Client: What chemical problem does a binder face on this methyltransferase FkbM domain-containing protein from Paralvinella palmiformis?

Consultant: The site mixes greasy side chains with charges and exposed backbone, so a binder must displace water without leaving polar groups unpaired. All structures and binding effects here are computed predictions, not laboratory measurements.

Client: The target sequence is: MLNACLSPTRKATTLNFTQYGTAGGLTDLIPDEQREFFGYKRKPIEIQCFPLYSILSALGIKKIDYFSLDIEGPEVEVLQTIPLNEIIINVLSVEKRIMNNPNGTAKKIDDIIRVLKPYGYHMERIVYLDVIVSRLPTN

The starting minibinder, 72 residues long, is: SPPPLSDEEIDSLLAALQRAAMQNQYLDFTERIAPALKERVKASGRYKFIQRIDELMEFVRKRKAEAEAEAQ

This is the structural model for those sequences.
């Protein structure tokens, strides 16, 4: 299993993380409500993050039947770094929940659908934490 | 075939893996990624990256051995 921070851009980058939060994520992407709720006063640590495309290309992976994206915040940004016309992902499960923010959660669902629709994805279902989308294989 | 990484993307990835390894981070991840990247750069004829990849793999191996010794 590969454990690495995924970059929200197409370049490998160093991002700051809170050291002890259970809803930890990229400090620049944590909503202010979550910061106050979890007391993010601690010094963030720098974490190296990698574009998913760089990882998949280095591994020679060009087709994935099922991919679950749960990185507690920047899922939409990470999705936008993937050349989905060139890498085949049949089914995606994307975390939509923003804790204690139902309006933000609804917007995130819309954003996920919006960025994936040009690639032929359609929504299969919404479950408690995730939006599940799929498309026919391209190739 | 998967789209190839550009030389800039390979350079960025290797620099990031080296920075992480210097901080004892992602050692197992790098052991998985670096050999695969080596085969791909060889297959595409981009041999200028081979020495950096080999040095990275050796550095990671050394760091993992040191971490195991310290845990004893």
């Amino acid at each position: 299993m590969l454990n690495a921070c995924l970059s929200p851009t197409r370049k490998a980058t160093t991002l700051n993380f809170t050291q002890y939060g259970t809803a930890g994520g990229l400090t620049d992407l944590i909503p202010d409500e979550q910061r106050e709720f979890f007391g993010y006063k601690r010094k963030p640590i720098e974490i190296q993050c990698f574009p998913l495309y760089s990882i998949l290309s280095a591994l020679g992976i060009k087709k994935i039947d099922y991919f679950s994206l749960d990185i507690e915040g920047p899922e939409v940004e990470v999705l936008q770094t993937i050349p989905l016309n060139e890498i085949i992902i049949n089914v995606l499960s994307v975390e939509k929940r923003i804790m204690n923010n139902p309006n933000g959660t609804a917007k995130k669902i819309d954003d996920i659908i919006r960025v994936l629709k040009p690639y032929g994805y359609h929504m299969e279902r919404i479950v408690y934490l995730d939006v599940i989308v799929s498309r026919l294989p391209t190739n | 075939s998967p789209p190839p990484l550009s030389d800039e993307e390979i350079d960025s990835l290797l620099a990031a893996l080296q920075r992480a390894a210097m901080q004892n981070q992602y050692l197992d991840f790098t052991e998985r990624i670096a050999p695969a990247l080596k085969e791909r750069v060889k297959a595409s004829g981009r041999y200028k990256f081979i020495q950096r990849i080999d040095e990275l793999m050796e550095f990671v191996r050394k760091r993992k051995a040191e971490a195991e010794a310290e845990a004893q």

Trial 1 makes the binder replacements S12M and L13I. What happens?

Consultant: The variant comes out behind in the prediction. In the first helix, a small hydroxyl side chain becomes a long nonpolar one, and leucine becomes its beta-branched isomer. Neither this variant nor the start has a reliable placement on the target, so contacts cannot explain the drop. The start remains the parent sequence, meaning the best design so far.

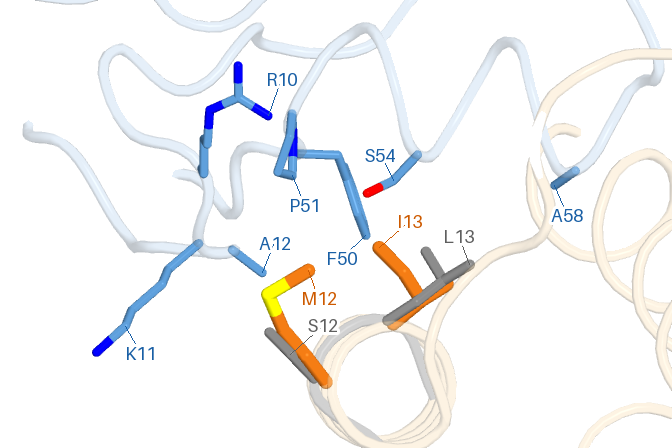
S12M and L13I near target Ala12, Phe50 and Ser54, with old side chains gray, new ones orange and target residues blue. Throughout, dashed lines are the polar contacts of just the one model drawn; the description keeps to bonds found in a majority of the models.

Client: What about Q25K and Y26W in trial 2?

Consultant: Predicted binding is essentially unchanged. The loop after the first helix gains a positive charge and a larger ring, but docking stays uncertain, which reveals little about either position. Neither replacement is kept.

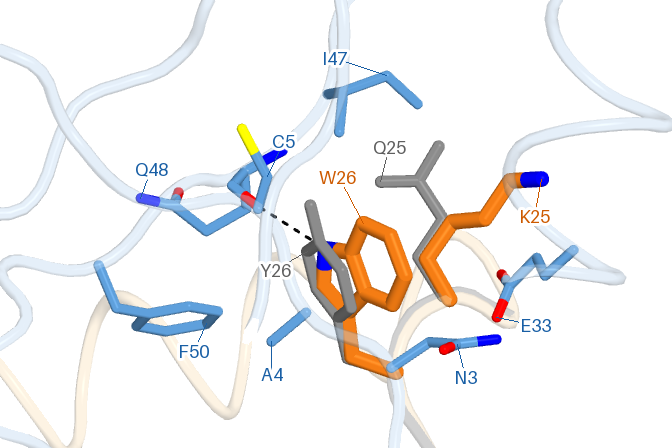
Q25K and Y26W with target Ala4, Cys5, Ile47 and Gln48.

Client: And trial 3, with E9A and Q23N?

Consultant: The prediction stays about level. Removing a charge and shortening an amide in the first helix still leaves no dependable pose, and the parent sequence stands.

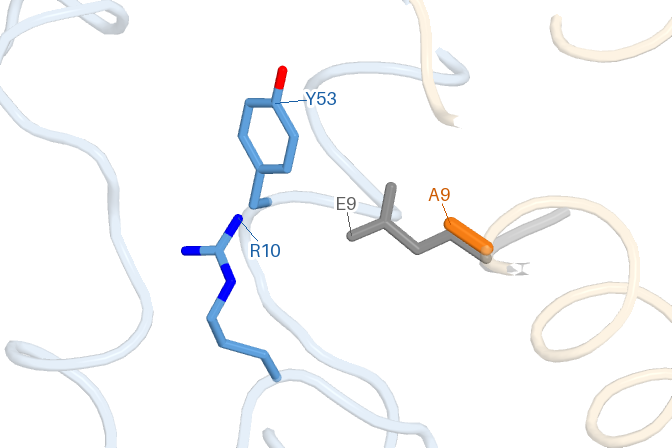
E9A with target Arg10 and Tyr53.

Client: Trial 4 tries L13F and L17M. How does that fare?

Consultant: It is expected to be a far stronger binder. A defined pose emerges, with binder Phe13 against target Phe50, Ser54 and Ile55, and Met17, one helical turn along, also against Phe50. A broad ring beside a flexible nonpolar chain plausibly covers this greasy patch better than the leucines, though their shares cannot be separated. This becomes the parent sequence.

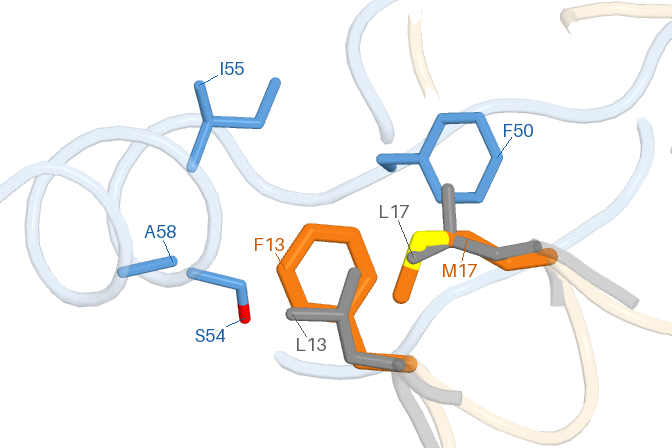
L13F and L17M with target Phe50, Ser54 and Ile55.

Client: What do A16V and F29V do in trial 5?

Consultant: The modelled interface deteriorates sharply, and the pose becomes unreliable. In the parent sequence, binder Ala16 lies against target Gln48 and Phe50, while Phe29, in the second helix, spans target Leu2, Ala4, Phe50 and Ile55. Valine could crowd the first spot, underfill the second, or both. We keep neither.

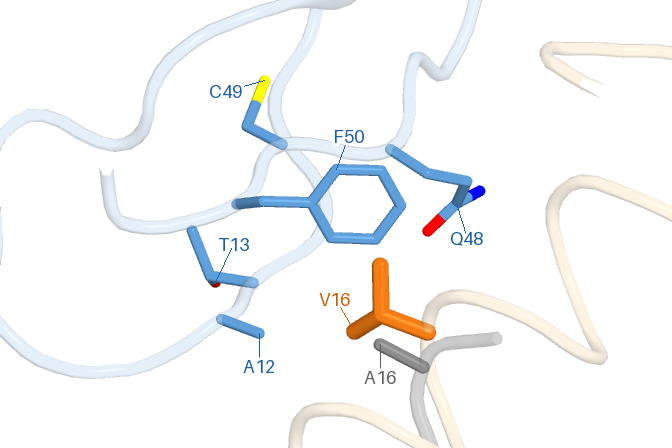
A16V with target Ala12, Gln48 and Phe50.

Client: Trial 6 pairs F29M with A36S. What is the result?

Consultant: This pair is predicted to weaken binding greatly. Binder Met29 still reaches target Leu2 and Phe50 but loses Ala4 and Ile55. Ser36 keeps alanine's contact with target Leu59 and adds a hydrogen bond to the Ala58 backbone. That bond and some new packing elsewhere apparently cannot make up for the missing ring, although serine may have its own cost. Both are dropped.

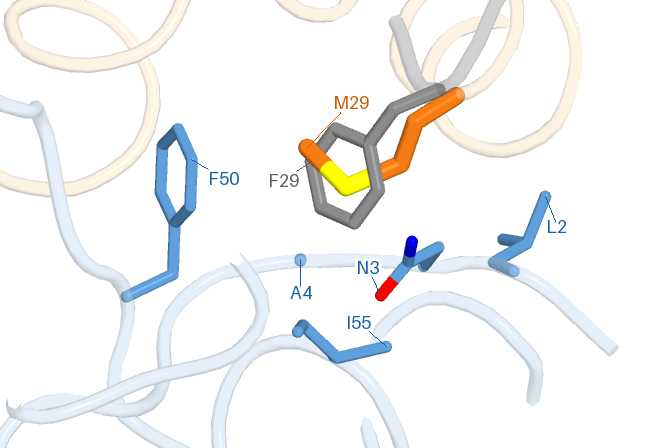
F29M with target Leu2, Ala4, Phe50 and Ile55.

Client: How about S1R and P4F, in trial 7?

Consultant: The design is expected to be a weaker binder. In the binder's N-terminal tail, position 1 moves from grazing target Lys62 to lying against Glu86, and position 4 from grazing Tyr53 to resting on Ser57. Binder Glu8 gains a salt bridge to target Lys11, but Pro3 loses its backbone hydrogen bond to Tyr53 and its packing with Tyr53 and Glu86. The bulkier tail seems to settle less favorably, so the parent sequence stays.

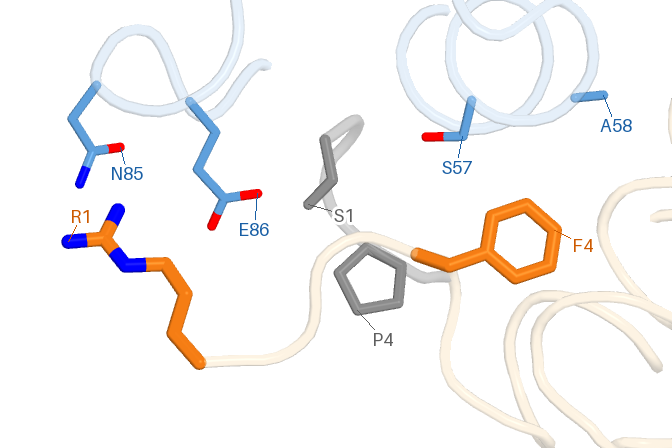
S1R and P4F with target Ser57, Ala58 and Glu86.

Client: Trial 8 brings S1Y and Y26L. Where does it land?

Consultant: It comes out far behind in the prediction. Binder Tyr26 touches target Ala4, Gln48 and Phe50 and hydrogen bonds to the backbone of Cys5 and Gln48. Leucine retains the Gln48 and Phe50 packing but has no hydroxyl, and those bonds disappear. That is the likelier cause, although Tyr1 also gives up serine's faint touch on target Lys62. Neither carries forward.

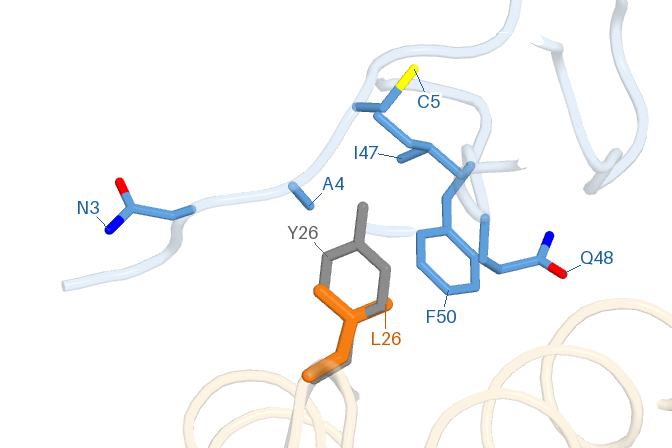
Y26L with target Ala4, Cys5, Gln48 and Phe50.

Client: What comes of S12D, A16G and Q23R in trial 9?

Consultant: The modelled interface improves. All three sit in the first helix. Binder Asp12 preserves serine's hydrogen bond to the target Ala12 backbone and now nestles against Lys11 and Ala12, where a nearby positive charge should suit it. Gly16 only brushes the target, while Arg23 forms a salt bridge with target Glu46 where glutamine had no lasting contact.

Nearby, binder Ala20 meets target Gln48 and Gln25 bonds to the Glu46 backbone, while Tyr26 lets go of Gln48 and Phe50. Glycine may allow the helix to reseat, but no replacement is tested alone. All three enter the parent sequence.

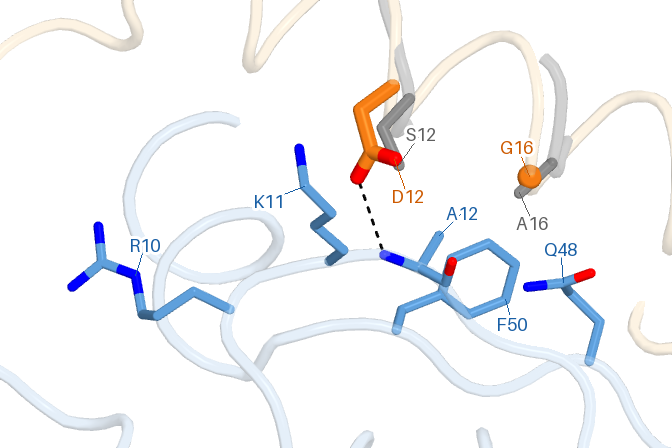
S12D and A16G with target Lys11, Ala12, Gln48 and Phe50.

Client: Trial 10 combines F29M with K62R. What does that give?

Consultant: The combination is predicted to weaken binding. Binder Met29 holds target Leu2, Ala4 and Phe50 but misses Ile55, and Tyr26 loses its packing against target Cys5. Binder Ile33 picks up Ile55 and Arg40 bonds to the target Ser57 backbone, without rescuing the result. Position 62, in the third helix, has no persistent target contact either way, so suspicion falls on losing the ring at 29, as in trials 5 and 6. The parent sequence is retained.

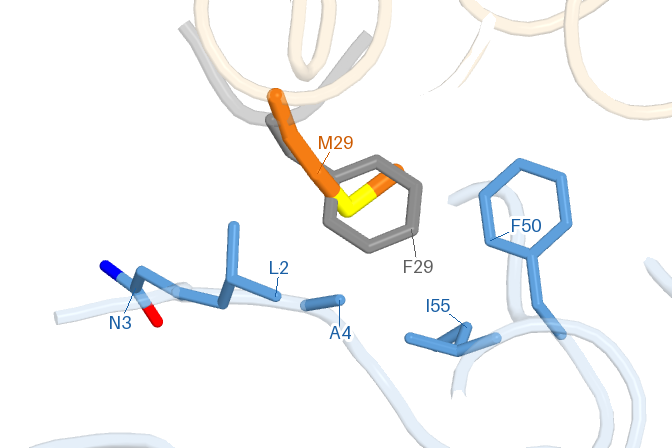
F29M with target Leu2, Ala4, Phe50 and Ile55.

Client: And G16D, R32I and A36E in trial 11?

Consultant: The variant is expected to be a much weaker binder, with no trustworthy pose. Binder Gly16 skims target Ala12, Gln48 and Phe50, Arg32 leans on Leu2, and Ala36 on Leu59. Putting carboxylates at 16 and 36 may force bulk and charge against nonpolar surface, though isoleucine could contribute too. All three are discarded.

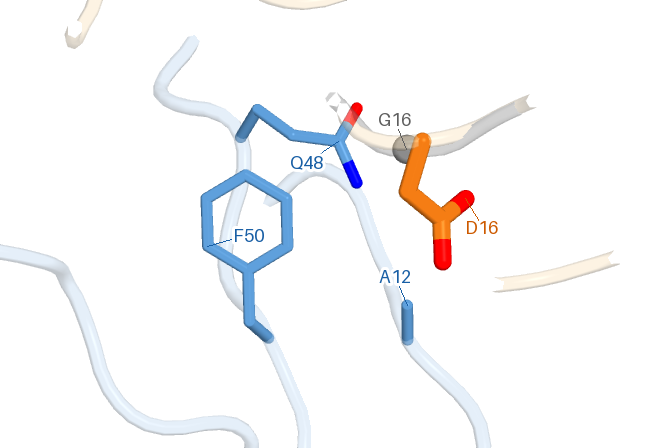
G16D with target Ala12, Gln48 and Phe50.

Client: In trial 12 the replacements are P3L and M57L. How do they do?

Consultant: They come out ahead in the prediction. Binder Leu3 rests on target Ser57, giving up proline's backbone hydrogen bonds to Tyr53 and Ser57 and its contact with Glu86. Binder Pro4 now meets Ser57 and Arg40 meets target Gly60, while Pro2 leaves Gly60 and Ala36 leaves Leu59. Position 57, in the binder's third helix, makes no sustained target contact before or after. These trades do not clearly explain the gain; a better-seated tail or steadier fold is possible. This is the new parent sequence.

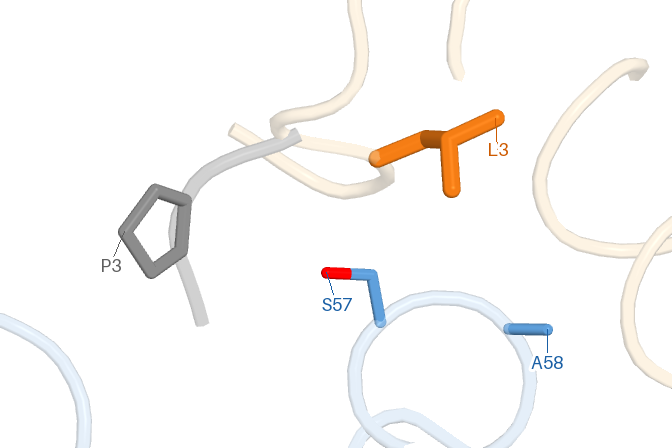
P3L with target Ser57 and Ala58.

Client: What follows from L5A, D12P and I33F in trial 13?

Consultant: Predicted binding weakens drastically, and the binder loses its defined placement. Its Leu5 normally covers target Tyr53, Ser54 and Ser57, Asp12 bonds to the Ala12 backbone, and Ile33 fits against Leu2 and Leu59. Alanine removes coverage, proline cannot make that side-chain bond and strains a helix, and phenylalanine may be too bulky. Any could be responsible, and none is kept.

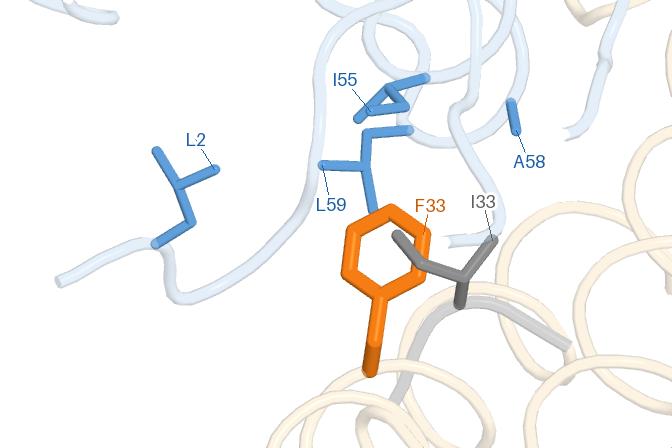
I33F with target Leu2, Ile55, Ala58 and Leu59.

Client: Trial 14 uses R19S and Q25W. What is the outcome?

Consultant: The modelled interface deteriorates severely, leaving the pose uncertain. In the parent sequence, binder Arg19 lies along target Gln48 and hydrogen bonds to it, while Gln25 touches Ile47 and bonds to the backbone of Glu46 and Gln48. Serine is probably too short to reach, and tryptophan cannot reproduce an amide's pairing with this strand. Both are set aside.

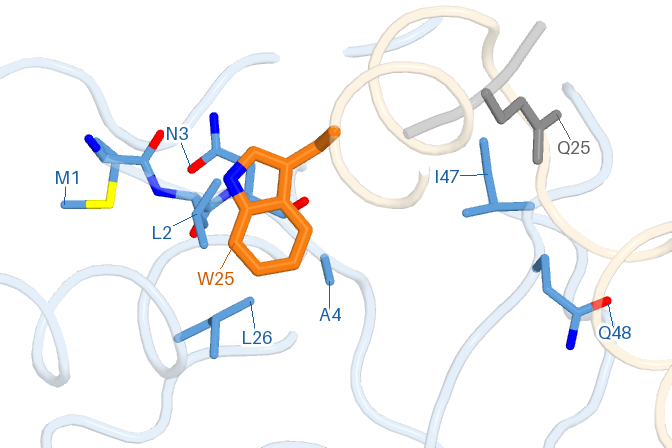
Q25W with target Ala4, Ile47 and Gln48.

Client: How do Y26H and R32P fare in trial 15?

Consultant: They fall far behind in the prediction, with no settled docking. Binder Tyr26 now sits against target Asn3, Ala4, Cys5 and Ile47 and bonds to the Cys5 backbone, which the shorter histidine may not reach. Proline removes Arg32's contact with target Leu2 and could also kink the second helix, so the cause is ambiguous. The parent sequence holds.

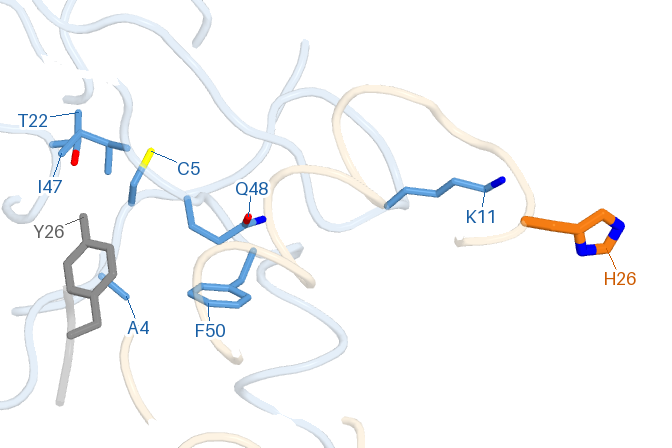
Y26H with target Ala4, Cys5 and Ile47.

Client: What about M22R and R32Y in trial 16?

Consultant: Predicted binding is about the same. Binder position 22, in the first helix, has no stable target contact with either side chain. Tyr32 keeps arginine's contact with target Leu2 and adds Leu59, suggesting room for a ring there without evident benefit. Neither is adopted.

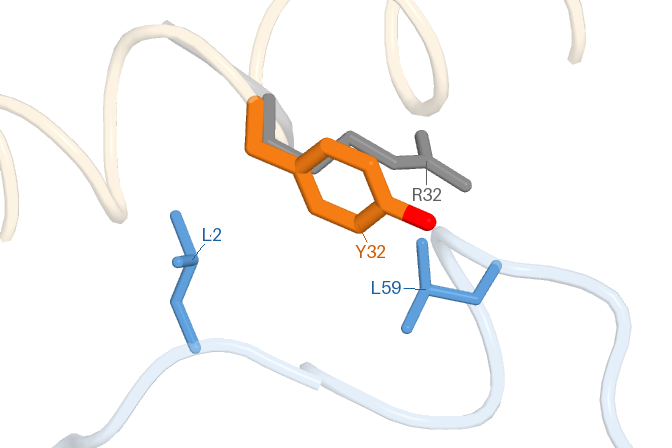
R32Y with target Leu2 and Leu59.

Client: Which design is best overall?

Consultant: The one from trial 12, carrying P3L, S12D, L13F, A16G, L17M, Q23R and M57L. It is expected to be a far stronger binder than the start, with a confidently modelled interface. Its sequence is: SPLPLSDEEIDDFLAGMQRAAMRNQYLDFTERIAPALKERVKASGRYKFIQRIDELLEFVRKRKAEAEAEAQ

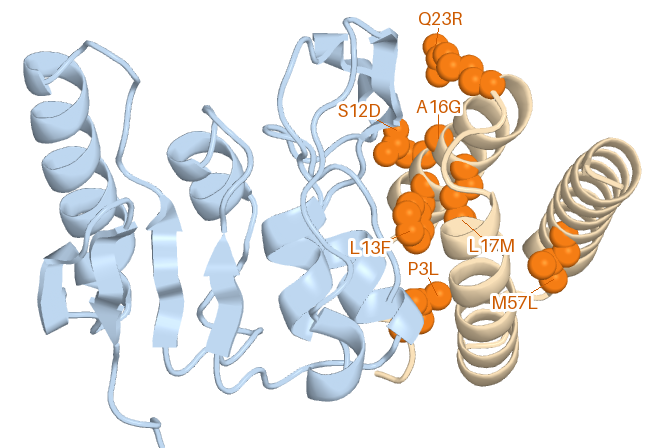
The final complex, with the target pale blue, the binder pale orange and side chains that differ from the start as orange spheres.

Client: So what does this target want from a binder?

Consultant: The predictions favor a nonpolar center over target Phe50 and Ile55, built from aromatic binder Phe13 and Phe29 with flexible Met17 alongside. Aliphatic Leu5, Ile33 and Leu37 extend it along the target helix from Tyr53 to Leu59.

Around that center they favor polar side chains with the right reach: binder Asp12 to the target Ala12 backbone, Arg19 to Gln48, Gln25 to the Glu46 and Gln48 backbone, and Tyr26 to the Cys5 backbone. Binder Glu9 pairs with target Arg10, whereas Arg23's salt bridge does not persist in the final model.

Since every trial combines replacements, the warnings are inferences. The predictions favor keeping position 16 tiny and 36 small and nonpolar, and avoiding smaller side chains at 26 and 29, lost hydrogen bonds to the target strand, and prolines within the contacting helices.